Side-chain replacements in a minibinder against turtle interleukin-1

The surface covered by the binder, on interleukin-1 from Terrapene carolina triunguis, took in the target's N-terminal loop, its C-terminal strand and the neighboring strands and loops. It combined aromatic and aliphatic side chains with two arginines. The binder was a 77-residue minibinder that met this surface mainly with its own strands. All structures and binding outcomes described here came from computation, and none was measured.

Target sequence: DFHKAGLAPCGVCCSLLWDVAQKSLYLRNNQLVAGYLQGSNSALEEKIYCVTNRFFKPEKFPIILGIQEGRRSLACGTGASPVLQLEDMNITELSRGGNETTRFIFFRSYKDGMWRFESAANPGWLLCTSAQSNEPLGLTLHQDAAHIVDFYFQLF

Starting binder sequence: QLSAAEKSLLRQIKRALRENPDNPDYRLKEPVEVTYGDVPLQFIQQTRDNIVELQDRRGDFYLARLDEDFETFEFIN

In silico complex, binder last:
């Protein structure tokens, strides 16, 4: 019975997110940083939890990202120099919100197996890592030699 | 045993991967429309762990596991 397909969406999805230079994400001094984790330090890698938000159009591929089973969310500050922050907001609560959740929303884009994440609150600003290891994740308006904006993003 | 809808979706996924080769880790250049029974979905990516990501028109994510021979298919959550 195709009308009773029983297709159930993922609630909170678990994923790994790493940049194209192969840097892993981990928590240091209450900030997400990107670096190379070797040996026993690989246990420090933060899994990224994600949900969608239905207020935004699905063709924009809206996504909310979090750590620690989604209990903390990635949020974008606004203004002339927006900054990336971690907030103690559960991503499942944000998934049900409307326009007030905009600072927690990224629009993900996909090309050739790589992803970019644009801040919904700051059009044109992309999630980035530093080309230097062990620096915090941030937002950048410009891709340049110092900023990596291309990520692998794999759900599991 | 796979349902008719599952078999059809699997065939559509195999076709999309065959027709849109890119590199061995990411076999899809852009999302491809597929169907599961009467439900339209977008096939977004296949991961290295043989997880396929699908999205419906409301924006909900669906994950499914398939084997390398495309003989098994199971939605997961």
């Amino acid at each position: 019975d195709f009308h009773k397909a029983g297709l159930a969406p993922c609630g909170v999805c678990c994923s790994l997110l790493w940049d194209v230079a192969q840097k892993s994400l981990y928590l240091r001094n209450n900030q997400l940083v990107a670096g190379y984790l070797q040996g026993s330090n690989s246990a420090l890698e933060e899994k990224i939890y994600c949900v969608t938000n239905r207020f935004f159009k699905p063709e924009k591929f809206p996504i909310i990202l979090g750590i620690q089973e989604g209990r903390r969310s990635l949020a974008c500050g606004t203004g002339a120099s927006p900054v990336l922050q971690l907030e103690d907001m559960n991503i499942t609560e944000l998934s049900r919100g409307g326009n007030e959740t905009t600072r927690f929303i990224f629009f993900r884009s996909y090309k050739d197996g790589m992803w970019r994440f644009e801040s919904a609150a700051n059009p044109g600003w992309l999630l980035c890592t530093s080309a230097q290891s062990n620096e915090p994740l941030g937002l950048t308006l410009h891709q340049d030699a110092a900023h990596i904006v291309d990520f692998y993003f794999q759900l599991f | 045993q796979l349902s008719a809808a599952e078999k059809s979706l699997l065939r559509q996924i195999k076709r999309a991967l065959r027709e849109n080769p890119d590199n061995p880790d990411y076999r899809l250049k852009e999302p491809v429309e597929v169907t599961y029974g009467d439900v339209p979905l977008q096939f977004i990516q296949q991961t290295r762990d043989n997880i396929v990501e699908l999205q419906d028109r409301r924006g909900d994510f669906y994950l499914a596991r398939l084997d390398e021979d495309f003989e098994t298919f199971e939605f997961i959550n």

In the starting model, binder Phe61 lay among target Cys13, Val51, Thr52, Ile63 and Arg108, with its backbone hydrogen-bonded to that of target Cys10. Binder Glu53 and Asp60 formed salt bridges with target Arg108 and Arg54, respectively. Each new design was made from, and compared with, the best one so far, called the reference. All replacements were in the binder.

1. Replacing alanine 5 with leucine and glutamate 53 with arginine gave a large predicted loss. Ala5, in the first helix, had no consistent target contact, whereas Glu53, on strand 3, paired with target Arg108 and rested against target Leu155. Repulsion between the two arginines was a plausible cause, but the design could not be placed reliably on the target, and the two replacements were not tested separately.

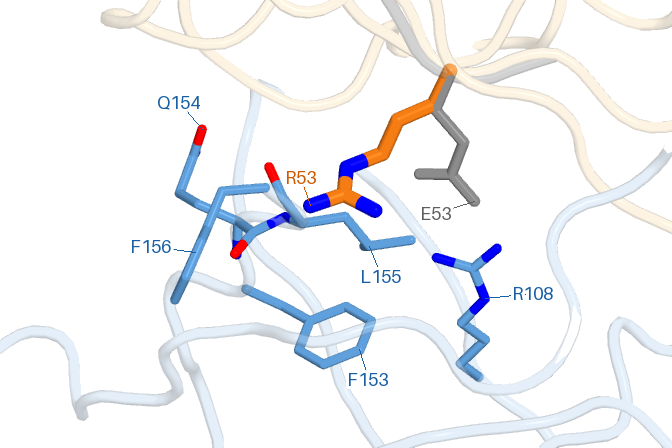
Glutamate 53 to arginine, laid onto the reference pose near target Arg108 and Leu155, with the old side chain gray, the new one orange and target residues blue. These views use one predicted model apiece and draw its polar contacts as dashes; the text goes by what most predictions agree on, which may be fewer bonds.

2. With glutamate 30 changed to aspartate and aspartate 60 to alanine, the design was inferior by the score. Loop residue Glu30 had only grazed target Tyr110, while Asp60, on strand 4, had lain against target Pro9 and paired with Arg54. No dependable pose emerged. Alanine cannot form a salt bridge, which made position 60 the likelier source of the loss.

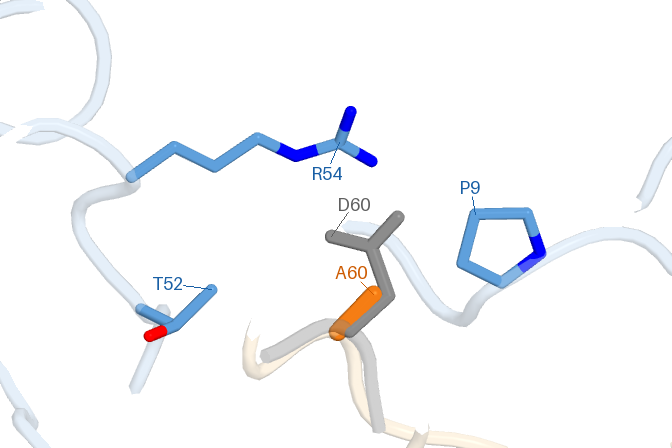
Aspartate 60 to alanine, with target Pro9, Thr52 and Arg54.

3. Tyrosine 26 to methionine, together with glutamate 53 to lysine, was far inferior by the score. Tyr26, in a loop, had made only marginal contact with target Asp112 and Gly113. Lysine again put a long, positive side chain at a position facing target Arg108, suggesting the same conflict as in design 1, although the model gave no trustworthy complex to inspect.

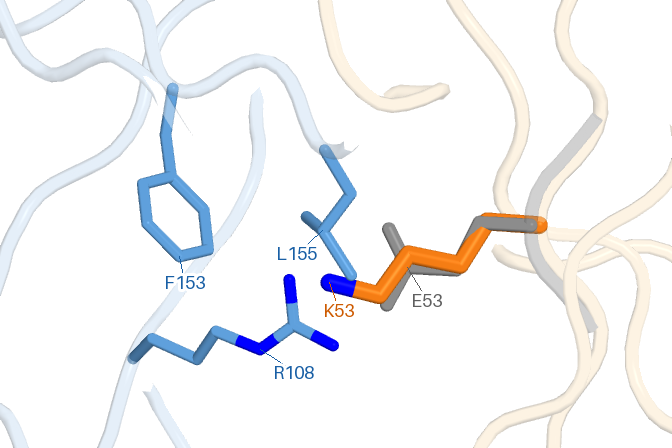
Glutamate 53 to lysine, laid onto the reference pose beside target Arg108, Phe153 and Leu155.

4. Changing aspartate 22 to serine and tyrosine 26 to lysine left the prediction about the same. Ser22 touched target Asp112, where Asp22 had made no steady contact, and Lys26 gave up the tyrosine's faint contacts. Binder Gln45 also gained a hydrogen bond to target Trp115. The two loop positions appeared tolerant, and the starting design remained the reference.

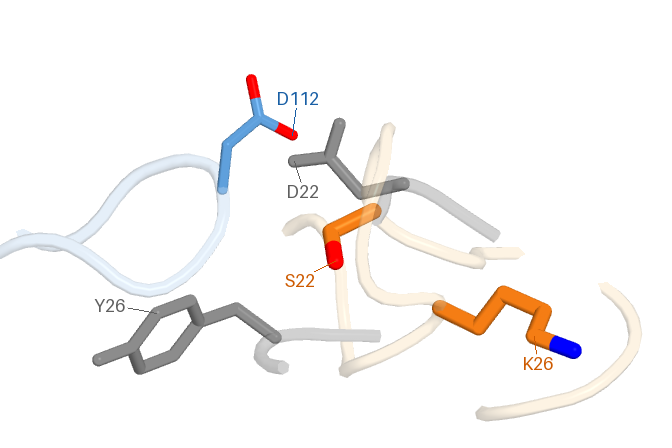
Tyrosine 26 to lysine and aspartate 22 to serine near target Asp112, with the old binder laid onto the new pose.

5. Glutamine 45 to serine and aspartate 60 to tyrosine together brought a predicted loss. Gln45, on strand 2, had lain against target Tyr110 and Trp115 and hydrogen-bonded to the backbone of target Phe153. Serine may have been too short to do the same, and tyrosine offered no negative charge to target Arg54. Either could have been responsible, and the new pose was uncertain.

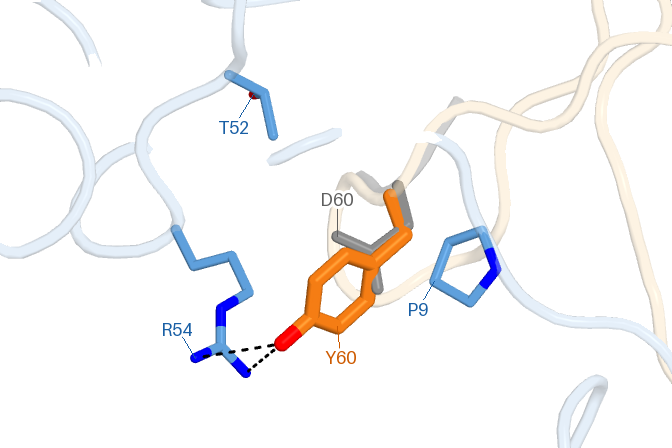
Aspartate 60 to tyrosine, with target Pro9, Thr52 and Arg54.

6. Phenylalanine 75 to histidine scored about level with the reference. On strand 5, the new ring kept the contact with target Leu7, touched Gly6 and hydrogen-bonded to its backbone. Binder Tyr36 gained a hydrogen bond to the backbone of target Leu7. Such bonds often just substitute for bonds to water, which may explain why they brought no advantage.

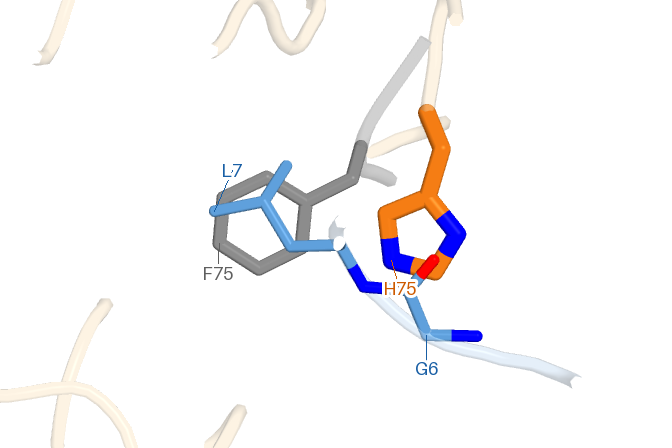
Phenylalanine 75 to histidine, with target Gly6 and Leu7.

7. Replacing tyrosine 26 with lysine and glutamine 55 with glutamate made no appreciable predicted difference. Lys26 again had no steady partner. Gln55, on strand 3, had rested on target Phe61, while Glu55 formed a salt bridge with target Arg108, and binder Glu53 lost its own. Amid other shifts in contact, one acid had apparently stood in for another.

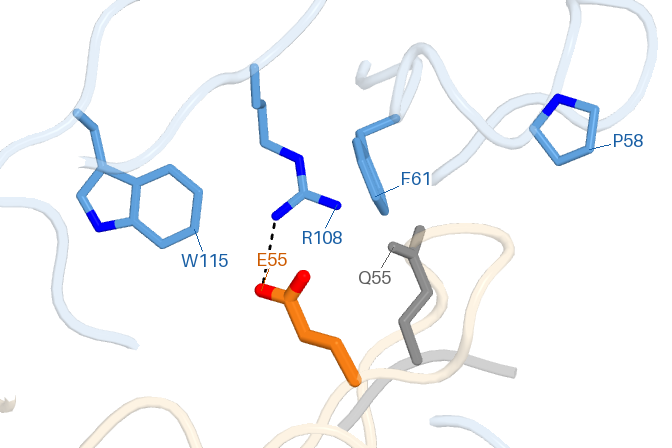
Glutamine 55 to glutamate, with target Pro58, Phe61, Arg108 and Trp115.

8. The single replacement of aspartate 60 with tryptophan was inferior by the score. The binder could not be positioned with confidence, but this time the loss belonged to position 60 alone. Since small alanine and bulky tyrosine had also accompanied losses, the missing charge opposite target Arg54 was a better explanation than size.

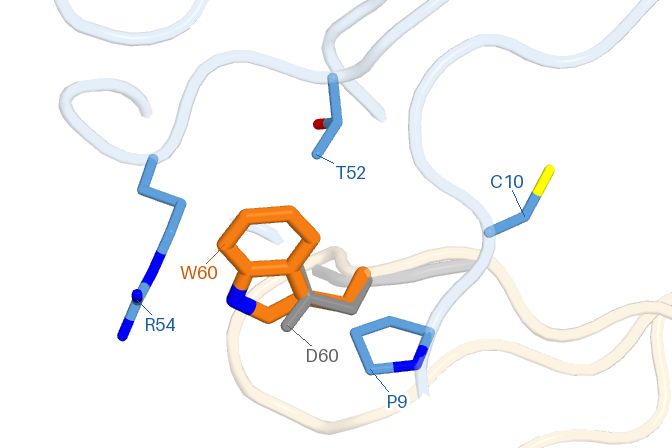
Aspartate 60 to tryptophan, with target Pro9, Cys10, Thr52 and Arg54.

9. Tyrosine 36 to phenylalanine produced neither a predicted gain nor a loss. Both rings, on strand 1, sat against target Leu7, so the hydroxyl seemed dispensable. Binder Arg48 picked up a contact with target Trp18 and a hydrogen bond to Gln154, without evident benefit.

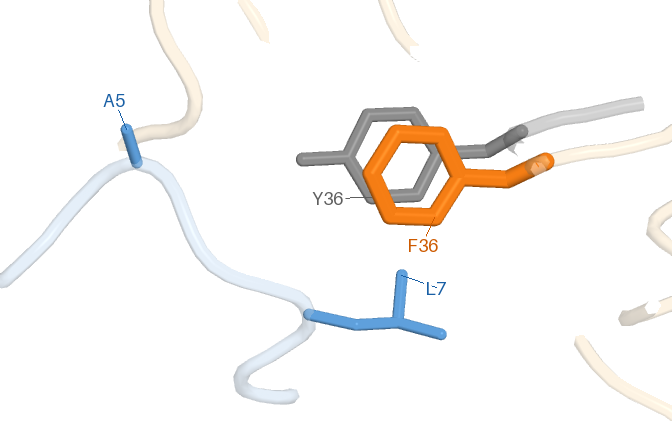
Tyrosine 36 to phenylalanine, with target Ala5 and Leu7.

10. Glutamate 30 to aspartate, combined with glutamate 53 to methionine, led to a large predicted loss. No reliable pose was found. The first replacement was conservative and peripheral, whereas the second removed the acid paired with target Arg108. Because methionine is neutral, charge repulsion could not explain all the losses involving position 53. A long side chain unable to pair with arginine was their common feature.

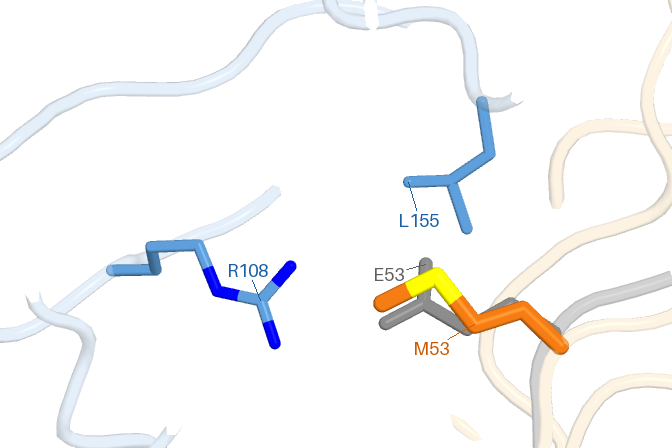
Glutamate 53 to methionine, with target Arg108 and Leu155.

11. A design with leucine 28 changed to phenylalanine and glutamine 55 to asparagine was comparable to the reference by the score. Loop residue 28 kept its hydrogen bond to target Tyr110, which used the binder's backbone. The shorter Asn55 left target Phe61 and only brushed Arg108 and Trp115, while binder Ile44 traded target Phe61 for Tyr110. These and other rearrangements seemed to cancel.

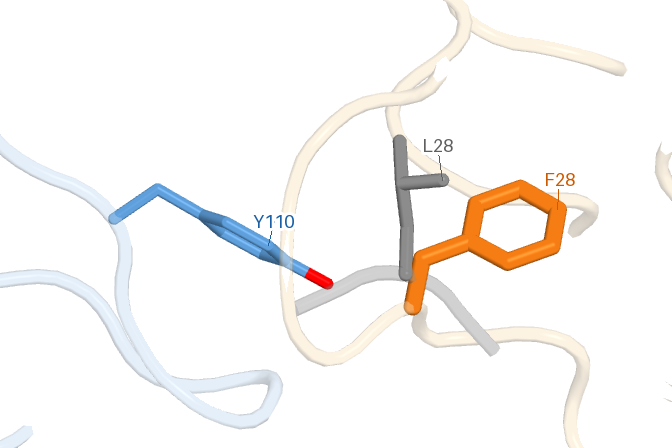
Leucine 28 to phenylalanine, with target Tyr110.

12. Lysine 29 to glutamine and isoleucine 51 to leucine left the score essentially unchanged. Loop residue 29 stayed at the fringe of target Tyr110, Lys111 and Asp112. On strand 3, Leu51 met target Phe156, where isoleucine had skimmed Leu155, but this hydrophobic contact appeared to add little.

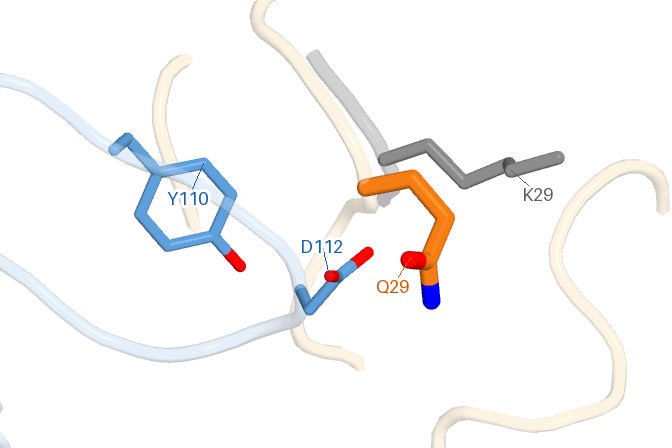
Lysine 29 to glutamine, with target Tyr110 and Asp112.

13. Changing aspartate 22 to asparagine and leucine 28 to glutamate was about neutral by the score. Position 22 still had no regular partner, and Glu28 lost the backbone hydrogen bond to target Tyr110, only just reaching Lys111. New contacts may have compensated: binder Asp25 touched target Lys111, and binder Thr47 hydrogen-bonded to the backbone of target Leu155. The reference was still the starting design.

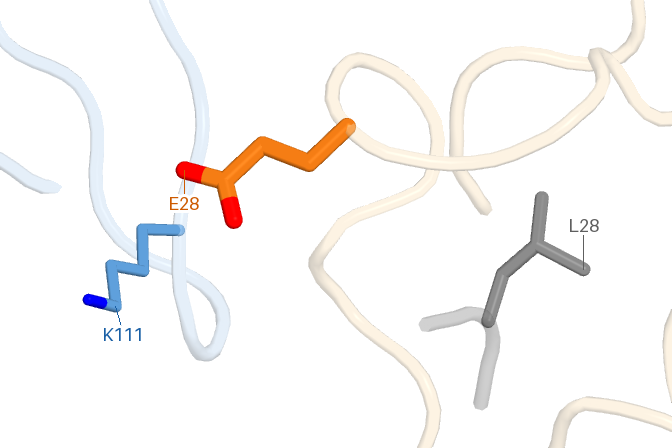
Leucine 28 to glutamate near target Lys111, with the old binder laid onto the new pose.

14. Isoleucine 44 to phenylalanine, with glutamate 53 to asparagine, gave a large predicted gain and became the reference. The pose shifted. On strand 2, Ile44 had touched target Phe61 and Trp115, whereas Phe44 lay against Tyr110 and Trp115 and hydrogen-bonded to Tyr110 through its backbone. Asn53 gave up the salt bridge but stayed against target Leu155 and hydrogen-bonded to its backbone, while binder Gln55 bonded to target Arg108. Binder Lys29 and Pro31 gained contacts with target Asp112 and Tyr110, respectively. A ring plausibly suited the aromatic patch, and a short amide could bond where the long side chains apparently could not. Neither replacement could be credited alone, but the salt bridge at 53 was dispensable in this setting.

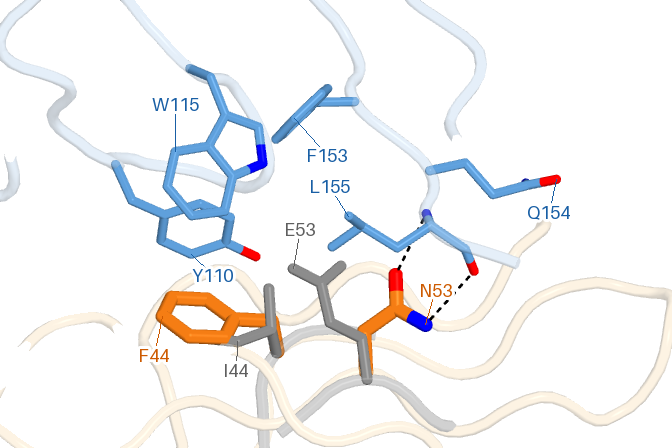
Isoleucine 44 to phenylalanine and glutamate 53 to asparagine near target Tyr110, Trp115 and Leu155, with the old binder laid onto the new pose.

15. With arginine 27 changed to proline and isoleucine 76 to lysine, the design was superior by the score, and both replacements were carried forward. Pro27 kept the contact with target Tyr152 and added Gly113, perhaps also stiffening the binder's loop. Lys76, on strand 5, reached target Phe2, where isoleucine had made no steady contact. Binder Ile51, Leu63 and Arg65 also gathered around that ring. Covering it may have helped offset the lost hydrogen bond between binder Gln45 and target Phe153, though each replacement's share was unknown.

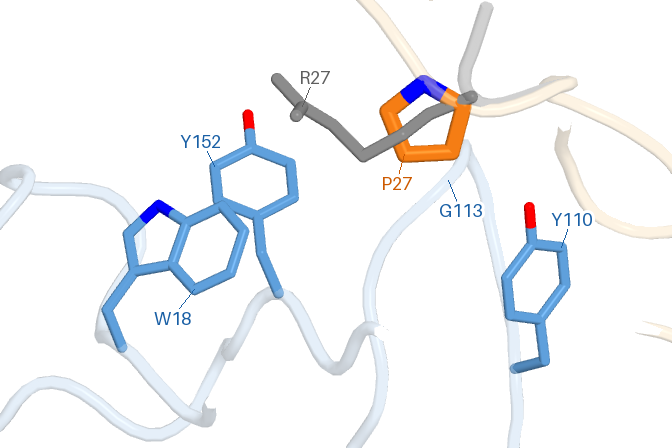
Arginine 27 to proline, with target Trp18, Tyr110, Gly113 and Tyr152.

16. Glutamine 46 to methionine yielded a predicted gain and was kept in the reference. Neither side chain at this strand 2 position made steady contact with the target, so direct contacts did not explain the result. Neighboring Gln45 regained its hydrogen bond to the backbone of target Phe153 and added one to Gln154, while binder Phe75 lost touch with target Lys4. An indirect effect on the strand was possible.

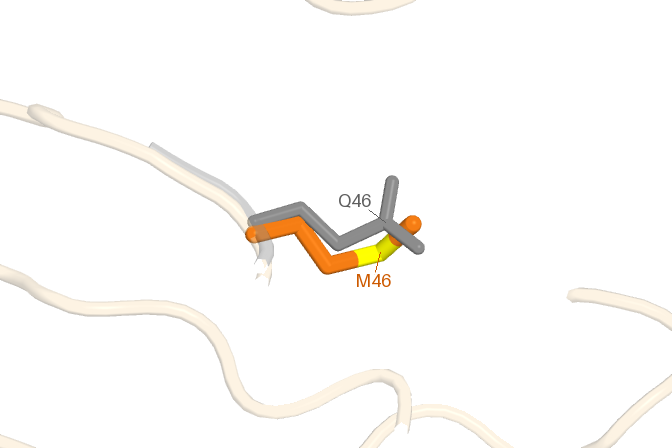
Glutamine 46 to methionine, with no target residue near enough to be drawn.

17. Replacing leucine 41 with phenylalanine and phenylalanine 61 with tryptophan made the design far inferior by the score, and neither was kept. Phe41, on strand 2, made fuller contact with target Leu7 than leucine had. Trp61, on strand 4, retained the backbone bond to target Cys10 and reached Trp115, but lost target Cys50, Ile63 and Phe153. Hydrogen bonds from binder Gln55 and Gly59 to target Arg108, and from binder Gln45 to target Gln154, also disappeared. The larger indole probably fitted the pocket poorly, although a contribution from position 41 could not be excluded.

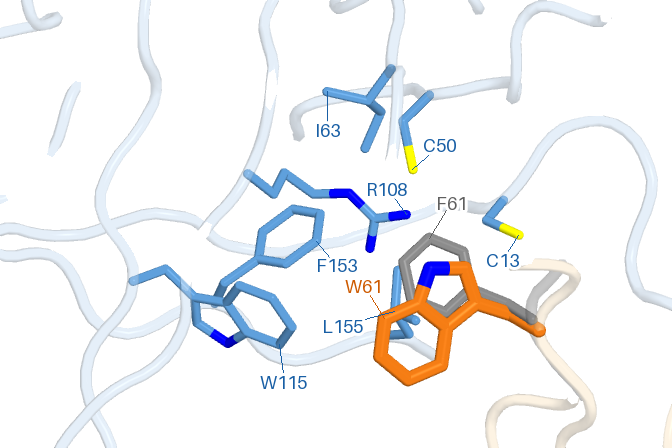
Binder phenylalanine 61 to tryptophan, with target Cys13, Cys50, Ile63, Arg108, Trp115 and Phe153.

The best design overall was design 16, which carried Pro27, Phe44, Met46, Asn53 and Lys76. It was far superior to the start by the score, and its interface was predicted with confidence.

Final binder sequence: QLSAAEKSLLRQIKRALRENPDNPDYPLKEPVEVTYGDVPLQFFQMTRDNIVNLQDRRGDFYLARLDEDFETFEFKN

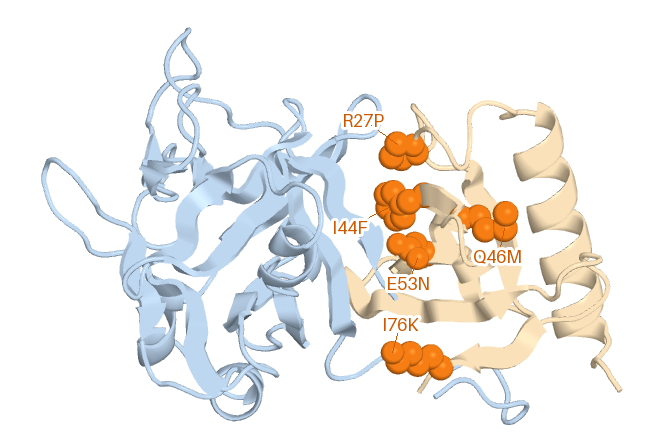
The whole final complex, with the target pale blue, the binder pale orange and side chains that differ from the start as orange spheres.

The predictions favored a binder with phenylalanine at 61 in the pocket lined by target Cys13, Cys50, Ile63 and Phe153, and aspartate at 60 opposite target Arg54. They favored an aromatic ring at 44 against target Tyr110 and Trp115, in combination with a short amide at 53 bonded to the backbone of target Leu155. Binder glutamines 45 and 55 supplied further hydrogen bonds, and rings at 36, 62 and 75 covered target Leu7. Proline at 27 and lysine at 76 helped as a pair, and methionine at 46 helped on its own. Binder positions 22, 28, 29, 36, 51, 55 and 75 tolerated the replacements tried. The choices to avoid, by the same predictions, were removal of the acid at 60 and, on the evidence of paired replacements, arginine, lysine or methionine at 53 and tryptophan at 61.